The target is an OmdA domain-containing protein from Mycobacteriaceae. Its site for this antibody Fv is a short loop and the surrounding helices, which carry many charged side chains.

Target sequence: MTEREVLDVRAPEHWEQWLEANHDTASDVWVRLFNKAAGDVPLGYGEAVEIALCFGWIDSLARGYDEVSRIQRFSPRTPKSAWSKSNVDRVTRLIESGRMRPQGLRHVDAAKAEGRWPPIQADGGTP

Starting design: VH: QVQLQESGPGLVKPSQTLSLTCSFSGFSASDYGVRLGWIRQPSGKGLEWLAYILSNDNKLYNPSLKSRLTISKDTSKNQVSLKITSVTAADTAVYFCANANKNRILYWGQGTLVTVSS VL: DIQMTQSTSSLSASVGDRVTITCRASQRLGEYLAWYQQKPGKAVKLLIYYVKRLRSGVPSRFSGSGSGTDYTLTISSLQQEDFATYFCQQLKSTPTTFGQGTKLEIK

Folding the sequences together gives this model.
């Protein structure tokens, strides 16, 4: 396995530009996110997740990187990807604010067509 | 609840500078993806986009008017402002403040009429 | 610059009618088209974005369609409150531009 590519994001716009160019061809990417101990956080975790959801991408694994940062894996949603309550809430706000992209909206369409939107509370999952 | 309210001079004489202010609430000018700006409509005519100021302070101007336009924001006062220099009768219009993103205009103000007349 | 043309400036119709308003772009837009409703003395309302997606709170009698350079707004059964002027907007490129508007009037 070659060395993992880590995207060193300097602003939310840098993350969005990467997704604009790569969301339909890349299988994943690891994004460096700074923790609160770093003081200055150029891209927050919540922002990173929101921007990914706009393109139909989701977060998954996280690993330590150094004393002030971690790397967070993002990848495209699959047809079987579950919708957590927190991600439904995020996407609802993103739709209301007009930030959702056509690619992200197609995943919401699929979930609605399959009766998975909004999710039923019976699964007991929390974010 | 998002609200936008335009304030303008009503009447401006030719060759003067037109100054407009929009006060807004229900969102932050710093929220990611926000575009704040101005669209105008001369009486009985179509809509013309003038300018946006983005959350990262980048400015976009309609090229046909760029030399006469200045957009600014005051995030602490929740205001966005537009200046148009060297006005003529062609600048008579209703001026709308807008909250947008790159893909649509989400909210419009009710508009303020500005008449340019000697 | 992308020019937007609404070839019909005024339409007369009755309550209950199916109405179609058209919009043509000078270049292909993909999904970057929106529709707005304007009534005198009221704030302009976003109806439809990304060609066919209704804004929350917009009645289902409104629909959008189209691709390439040709786009339509349809009102399936016209209501009294739908008499207004309708504009399309392209958001593919700067400067963003609007159609001239189509005024829908009571017959």
């Amino acid at each position: 396995m070659t060395e993992r590519e880590v995207l060193d994001v300097r602003a939310p716009e840098h993350w969005e530009q990467w997704l604009e160019a790569n969301h339909d061809t890349a299988s994943d990417v690891w994004v460096r996110l700074f923790n609160k101990a770093a003081g200055d956080v150029p891209l927050g975790y919540g922002e990173a997740v929101e921007i990914a959801l706009c393109f139909g991408w989701i977060d998954s694994l996280a690993r330590g990187y150094d004393e002030v940062s971690r790397i967070q894996r993002f990848s495209p949603r699959t047809p079987k990807s579950a919708w957590s309550k927190s991600n439904v809430d995020r996407v609802t706000r993103l739709i209301e604010s007009g930030r959702m992209r056509p690619q992200g909206l197609r995943h919401v369409d699929a979930a609605k067509a399959e009766g998975r939107w909004p999710p039923i509370q019976a699964d007991g999952g929390t974010p | 609840q998002v609200q936008l309210q335009e304030s303008g001079p009503g009447l401006v004489k030719p060759s003067q500078t037109l100054s407009l202010t929009c006060s807004f609430s229900g969102f932050s000018a710093s929220d990611y993806g926000v575009r704040l700006g101005w669209i105008r409509q001369p009486s009985g005519k179509g809509l013309e986009w003038l300018a946006y100021i983005l959350s990262n302070d980048n400015k976009l101007y309609n090229p046909s008017l760029k030399s006469r336009l200045t957009i600014s924001k005051d995030t602490s006062k929740n205001q966005v402002s537009l200046k148009i220099t060297s006005v003529t009768a062609a600048d008579t219009a209703v001026y709308f403040c807008a909250n947008a993103n790159k893909n649509r205009i989400l909210y419009w103000g009710q508009g303020t009429l500005v008449t340019v007349s000697s | 610059d992308i020019q937007m043309t609404q070839s019909t400036s005024s339409l007369s119709a009755s309550v209950g009618d199916r109405v179609t308003i058209t919009c043509r772009a000078s270049q292909r837009l993909g999904e970057y088209l929106a529709w707005y409703q304007q009534k005198p003395g009221k704030a302009v309302k976003l109806l439809i974005y990304y060609v066919k997606r209704l804004r929350s709170g917009v009645p289902s009698r409104f629909s959008g369609s189209g691709s390439g350079t040709d786009y339509t707004l349809t009102i399936s059964s016209l209501q009294q409150e739908d008499f207004a002027t309708y504009f399309c907007q392209q958001l593919k490129s700067t400067p963003t531009t609007f159609g001239q508007g189509t005024k829908l009037e009571i017959k």

The target loop runs from Gly98 to Arg101. In the starting model, VH lay against this loop and the helices bearing Pro12, Glu20 and Ile51, while VL covered the stretch from Met100 to Asp109. Numbering is sequential along each chain, and antibody residues are marked VH or VL. All structures and changes in binding described here came from computation, not experiment.

## Variant 1: VL Y50L

VL Y50L, in CDR-L2, scored below the starting design and was dropped. The tyrosine had hydrogen-bonded to the backbone of target Met100 and rested against Arg101, Pro102 and Leu105. Leucine could not be placed reliably, but it lacks both the hydroxyl and the broad ring, which probably explains the loss.

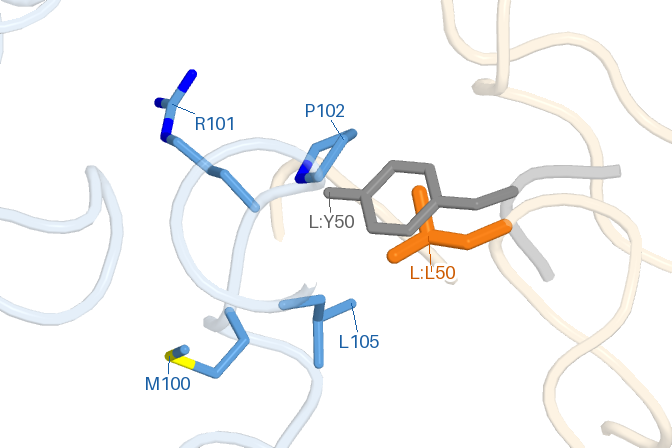
VL Y50L, with the old side chain in gray, the new one in orange, and target Met100, Arg101, Pro102 and Leu105 in blue. These views use one predicted model apiece and draw its polar contacts as dashes; some don't hold up in repeat predictions, and the text doesn't count them.

## Variant 2: VH R104M

VH R104M, in CDR-H3, brought a large predicted gain and became the best design so far. Arginine had lain against target Gly98 and hydrogen-bonded to its backbone. Methionine kept only the packing, and VH Asn101 also lost its bond to the target Ser97 backbone. Those losses cannot explain a gain; perhaps a neutral side chain was easier to bury beside an arginine-bearing loop.

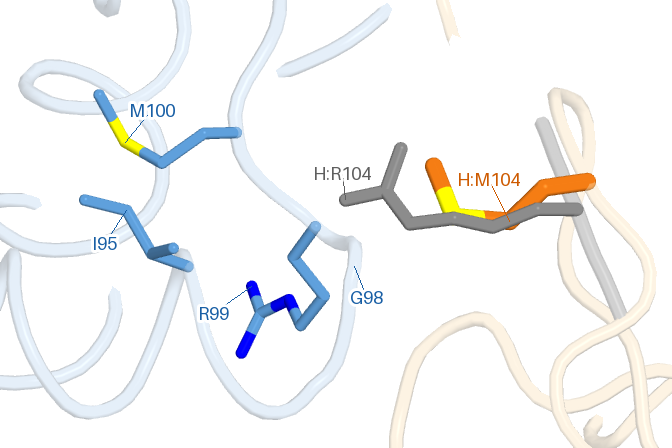
VH R104M beside target Ile95, Gly98, Arg99 and Met100.

## Variant 3: VH Y32V

In CDR-H1, VH Y32V was predicted to be very damaging. Tyrosine had spanned target Pro12, Glu13, Glu16, Ile51 and Arg99, with a hydrogen bond to Glu16. Valine met Pro12, Glu47 and Arg99, but appeared too short to cover the rest and had no polar group for Glu16.

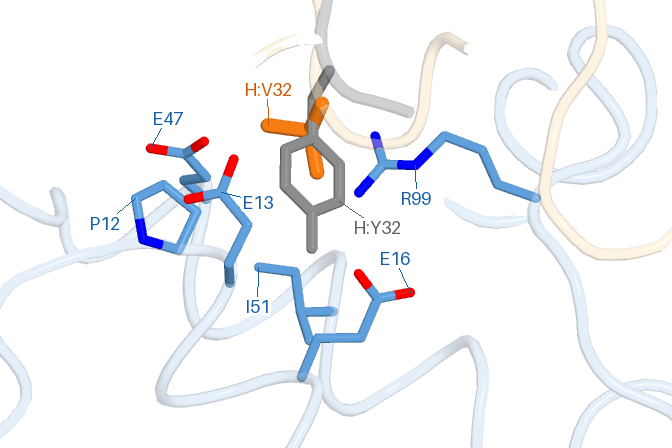
VH Y32V among target Pro12, Glu13, Glu16, Glu47, Ile51 and Arg99.

## Variant 4: VH Y32E

VH Y32E scored below the best design so far. Of the tyrosine's contacts, glutamate retained only target Arg99, and it brought a negative charge near Glu47. VH Asn101 regained its bond to the target Ser97 backbone, apparently too little to offset the lost packing and likely repulsion.

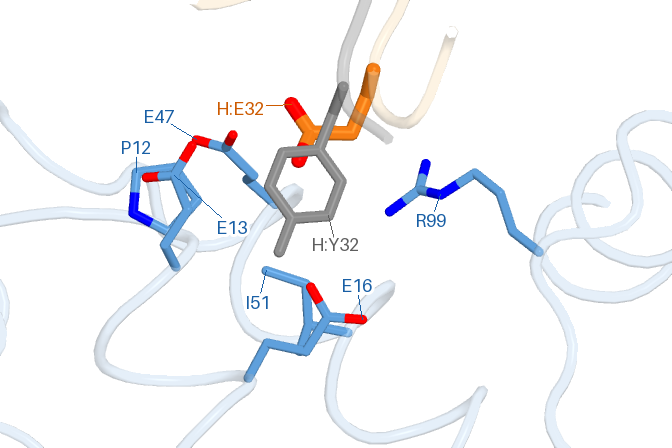
VH Y32E with target residues including Glu16, Glu47 and Arg99.

## Variant 5: VL Y49L

The framework mutation VL Y49L gave a large predicted loss. The tyrosine had only grazed target Ile95 and Leu105, and the variant's binding geometry was uncertain. Such light contacts do not account for the drop, though the ring may have supported the neighbouring binding loops.

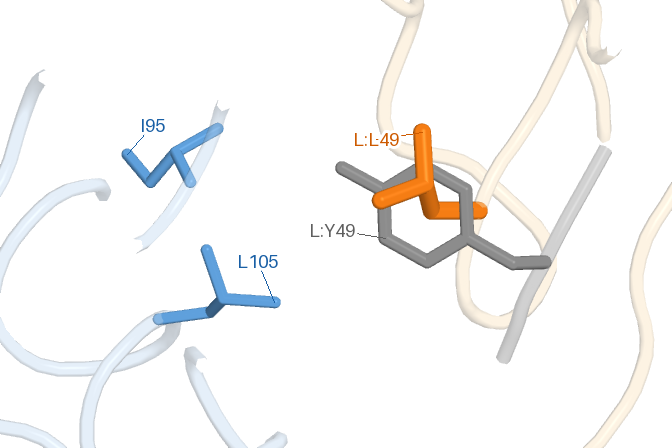
VL Y49L near target Ile95 and Leu105.

## Variant 6: VL R53I

VL R53I, in CDR-L2, was expected to hurt badly. Arginine had leaned on target Leu105 while forming a salt bridge with Asp109. No dependable arrangement emerged for isoleucine, but a short, branched hydrocarbon cannot supply that charge pairing, a likely source of the loss.

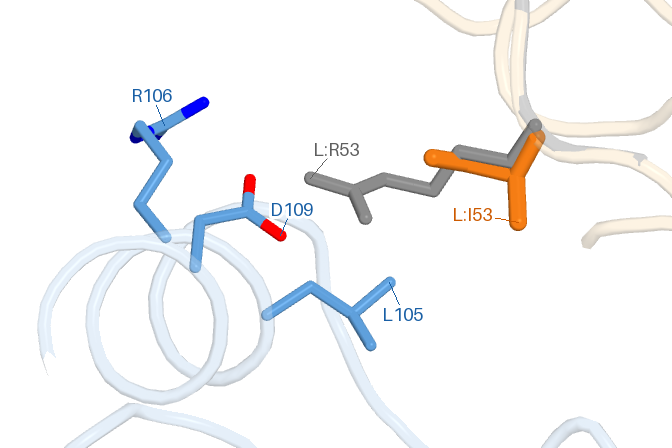
VL R53I overlaid on the earlier design's pose, with target Leu105, Arg106 and Asp109.

## Variant 7: VH Y32Q

A predicted loss followed from VH Y32Q. Glutamine stayed against target Ile51 and Arg99 but gave up Pro12, Glu13 and Glu16, including the hydrogen bond. Since this neutral side chain also fell short, charge was probably not glutamate's only problem here.

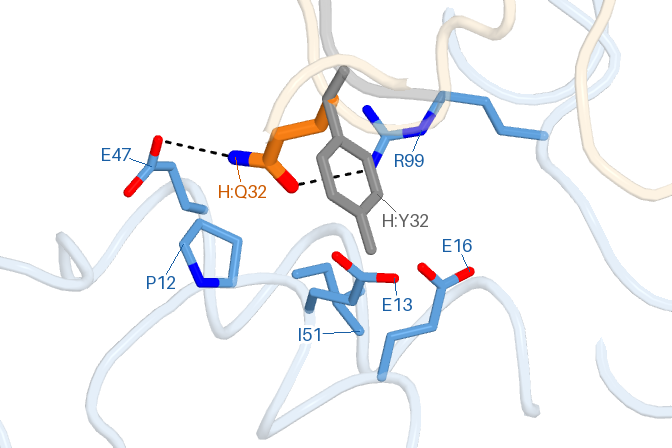
VH Y32Q with target residues including Pro12, Glu16, Ile51 and Arg99.

## Variant 8: VH N101T

VH N101T, in CDR-H3, scored above the best design so far and was carried forward with VH R104M. Threonine preserved asparagine's hydrogen bond to the target Gly98 backbone and added packing against that residue. Elsewhere, VH Asn56 gained a hydrogen bond to target Glu13, and VH Leu106 settled against target Gly98. The compact, branched side chain may have allowed a closer fit around the loop.

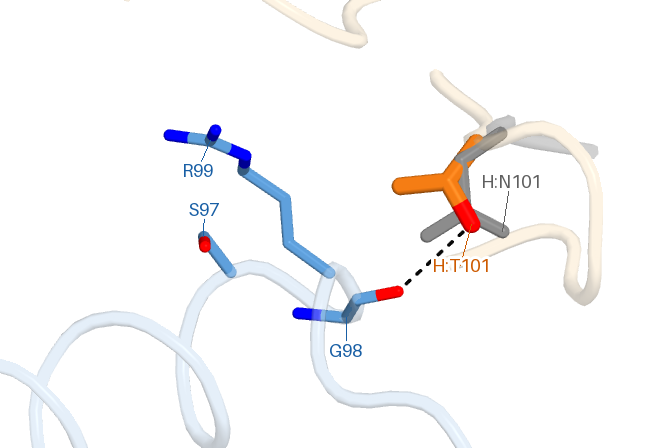
VH N101T beside target Ser97, Gly98 and Arg99.

## Variant 9: VH L36V

VH L36V, in CDR-H1, was predicted to be tolerated, with no real change, and was not kept. Neither side chain made lasting contact with the target, consistent with a conservative swap outside the interface.

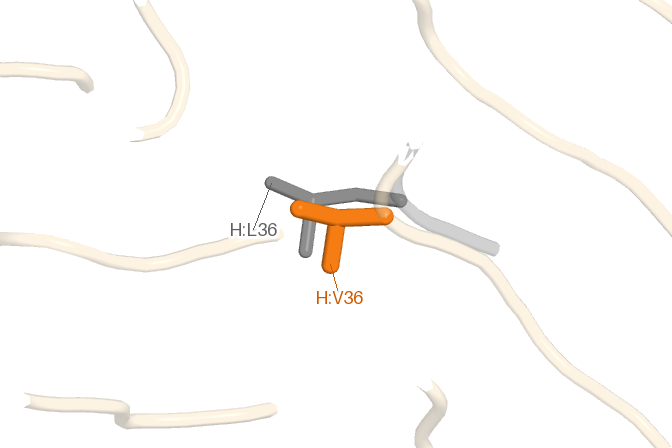
VH L36V, with no target residue close enough to show.

## Variant 10: VH Y32Q

With VH Thr101 now present, VH Y32Q scored far below the best design so far. This time the model gave no trustworthy placement for glutamine. Removing the tyrosine's broad packing and its bond to target Glu16 remained the likeliest cause.

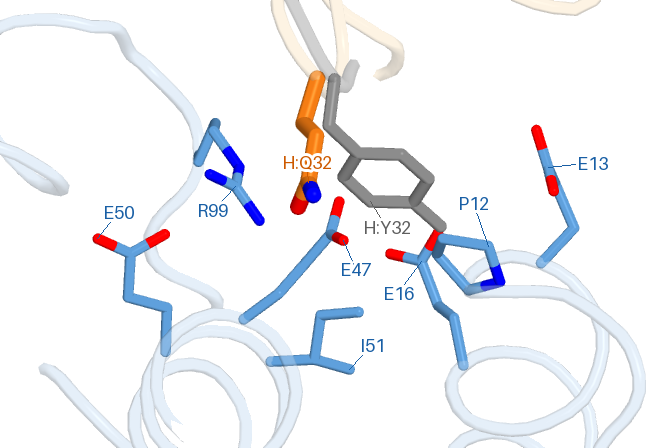
VH Y32Q overlaid on the earlier design's pose, near target Pro12, Glu16, Ile51 and Arg99.

## Variant 11: VL K52F

VL K52F, in CDR-L2, was predicted to be advantageous and joined the best design so far. Neither lysine nor phenylalanine touched the target consistently, but nearby VL Arg55 gained a hydrogen bond to the target Glu96 backbone. The benefit was presumably indirect, perhaps through the shape or charge of CDR-L2; the contacts do not settle it.

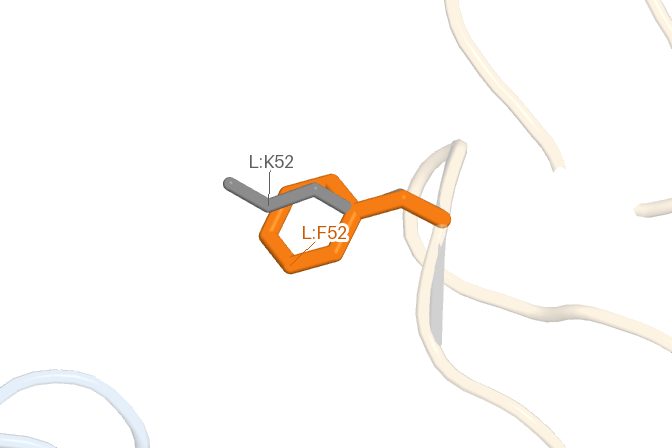
VL K52F, with no target residue near enough to draw.

## Variant 12: VL S56D

VL S56D, also in CDR-L2, scored about level and was set aside. Serine had brushed target Glu96, whereas aspartate made no persistent contact. VL Arg55 lost its bond to the target Glu96 backbone at no evident cost, suggesting that this bond alone counted for little.

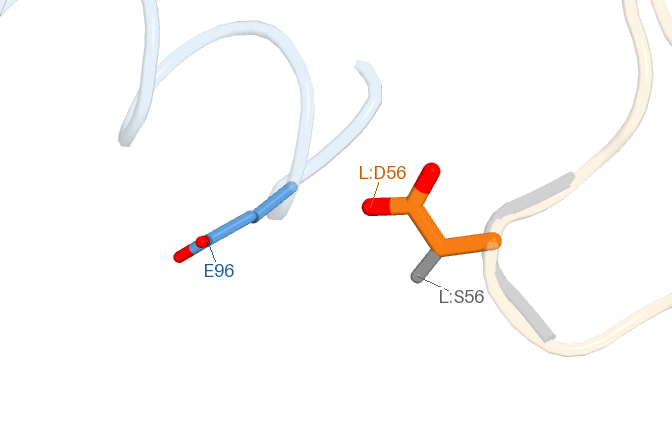
VL S56D near target Glu96.

## Variant 13: VL Y32L

In CDR-L1, VL Y32L was expected neither to help nor to hurt, and the tyrosine stayed. Its ring had only skimmed target Pro102, so leucine's lack of a stable contact seemed to sacrifice little.

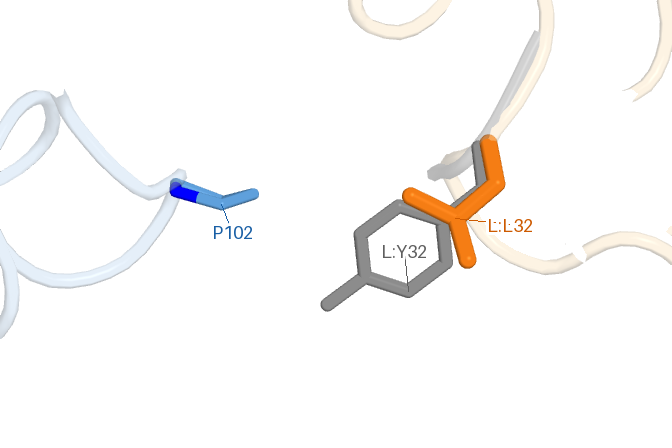
VL Y32L near target Pro102.

## Variant 14: VH Y32Q

On the design carrying VL Phe52, VH Y32Q again gave a predicted loss. Glutamine now lay against target Pro12 and Arg99 and hydrogen-bonded to Glu47. That bond apparently could not replace the tyrosine's contacts with Glu13, Glu16 and Ile51.

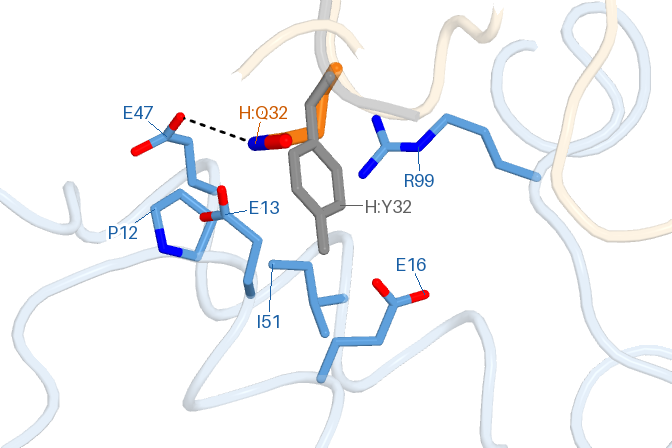
VH Y32Q with target residues including Pro12, Glu47 and Arg99.

## Variant 15: VH L106A

VH L106A, in CDR-H3, was predicted to be severely damaging. Leucine had covered target Ser97 and Gly98, while alanine scarcely reached Glu96 and Ser97. Target Arg99 picked up a backbone hydrogen bond from VH Tyr32 and packing from VH Thr101, but these seemingly did not make up for the missing hydrophobic bulk.

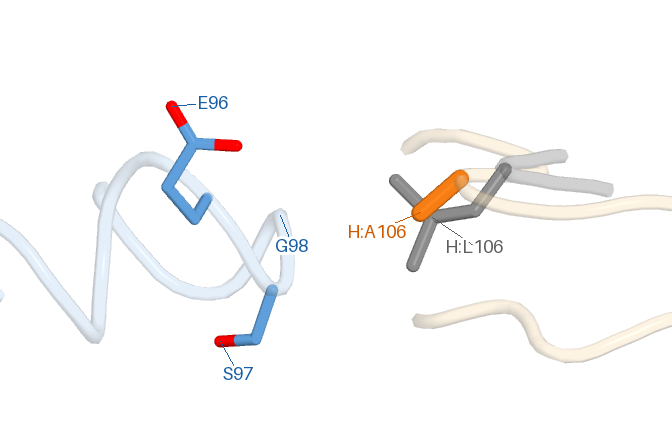
VH L106A beside target Glu96, Ser97 and Gly98.

## Variant 16: VL S56K

VL S56K produced no appreciable predicted gain or loss and was not adopted. Lysine turned serine's glancing contact with target Glu96 into a salt bridge, while VL Arg55 lost its bond to that residue's backbone. With serine, aspartate and lysine scoring alike, this position probably contributed little.

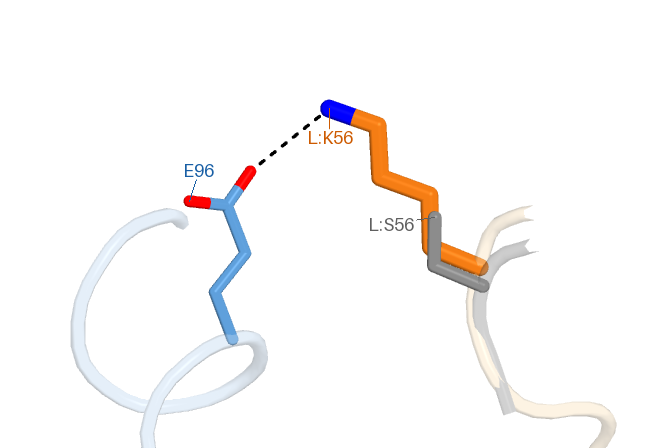
VL S56K beside target Glu96.

## Variant 17: VH N103R

VH N103R, in CDR-H3, scored below the best design so far. Asparagine had made faint contact with target Arg101, and arginine put a second positive charge beside it. VL Arg55 also lost its backbone bond to target Glu96, but that loss had been tolerated before, making repulsion the more plausible cause.

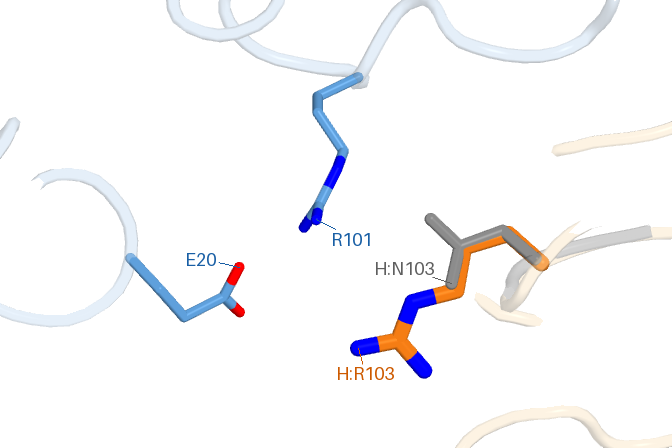
VH N103R near target Glu20 and Arg101.

## The resulting design and what the target favors

The best design overall carried VH R104M, VH N101T and VL K52F, and its predicted binding was far better than that of the start, with a confidently modelled interface.

Final design: VH: QVQLQESGPGLVKPSQTLSLTCSFSGFSASDYGVRLGWIRQPSGKGLEWLAYILSNDNKLYNPSLKSRLTISKDTSKNQVSLKITSVTAADTAVYFCANATKNMILYWGQGTLVTVSS VL: DIQMTQSTSSLSASVGDRVTITCRASQRLGEYLAWYQQKPGKAVKLLIYYVFRLRSGVPSRFSGSGSGTDYTLTISSLQQEDFATYFCQQLKSTPTTFGQGTKLEIK

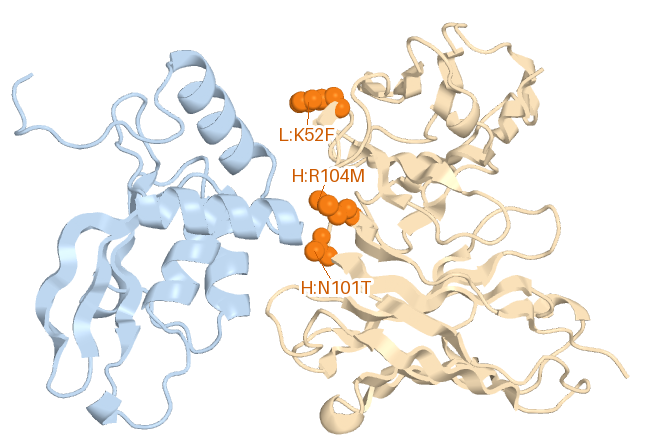
The whole final complex, with the target in pale blue, the binder in pale orange and side chains that differ from the start as orange spheres.

The predictions favor uncharged, close-fitting side chains around target Ser97 and Gly98: methionine at VH 104, threonine at VH 101 and a full-sized leucine at VH 106. They also favor tyrosines that combine broad packing with a hydrogen bond, VH Tyr32 toward target Glu16 and VL Tyr50 toward the target Met100 backbone. VL Tyr49 and VL Phe52 were preferred despite little or no direct contact, possibly as structural support.

Around this core, the model paired VL Arg53 with target Asp109, VL Arg55 with target Glu96, VL Glu31 with target Arg106, and VH Lys102 with target Glu20, though only the first pair was probed by mutation. VH 36, VL 32 and VL 56 accepted the changes tried. The predictions argue against replacing VH Tyr32, VL Tyr49, VL Tyr50 or VL Arg53, trimming VH Leu106, or adding a like charge beside target Glu47 or Arg101.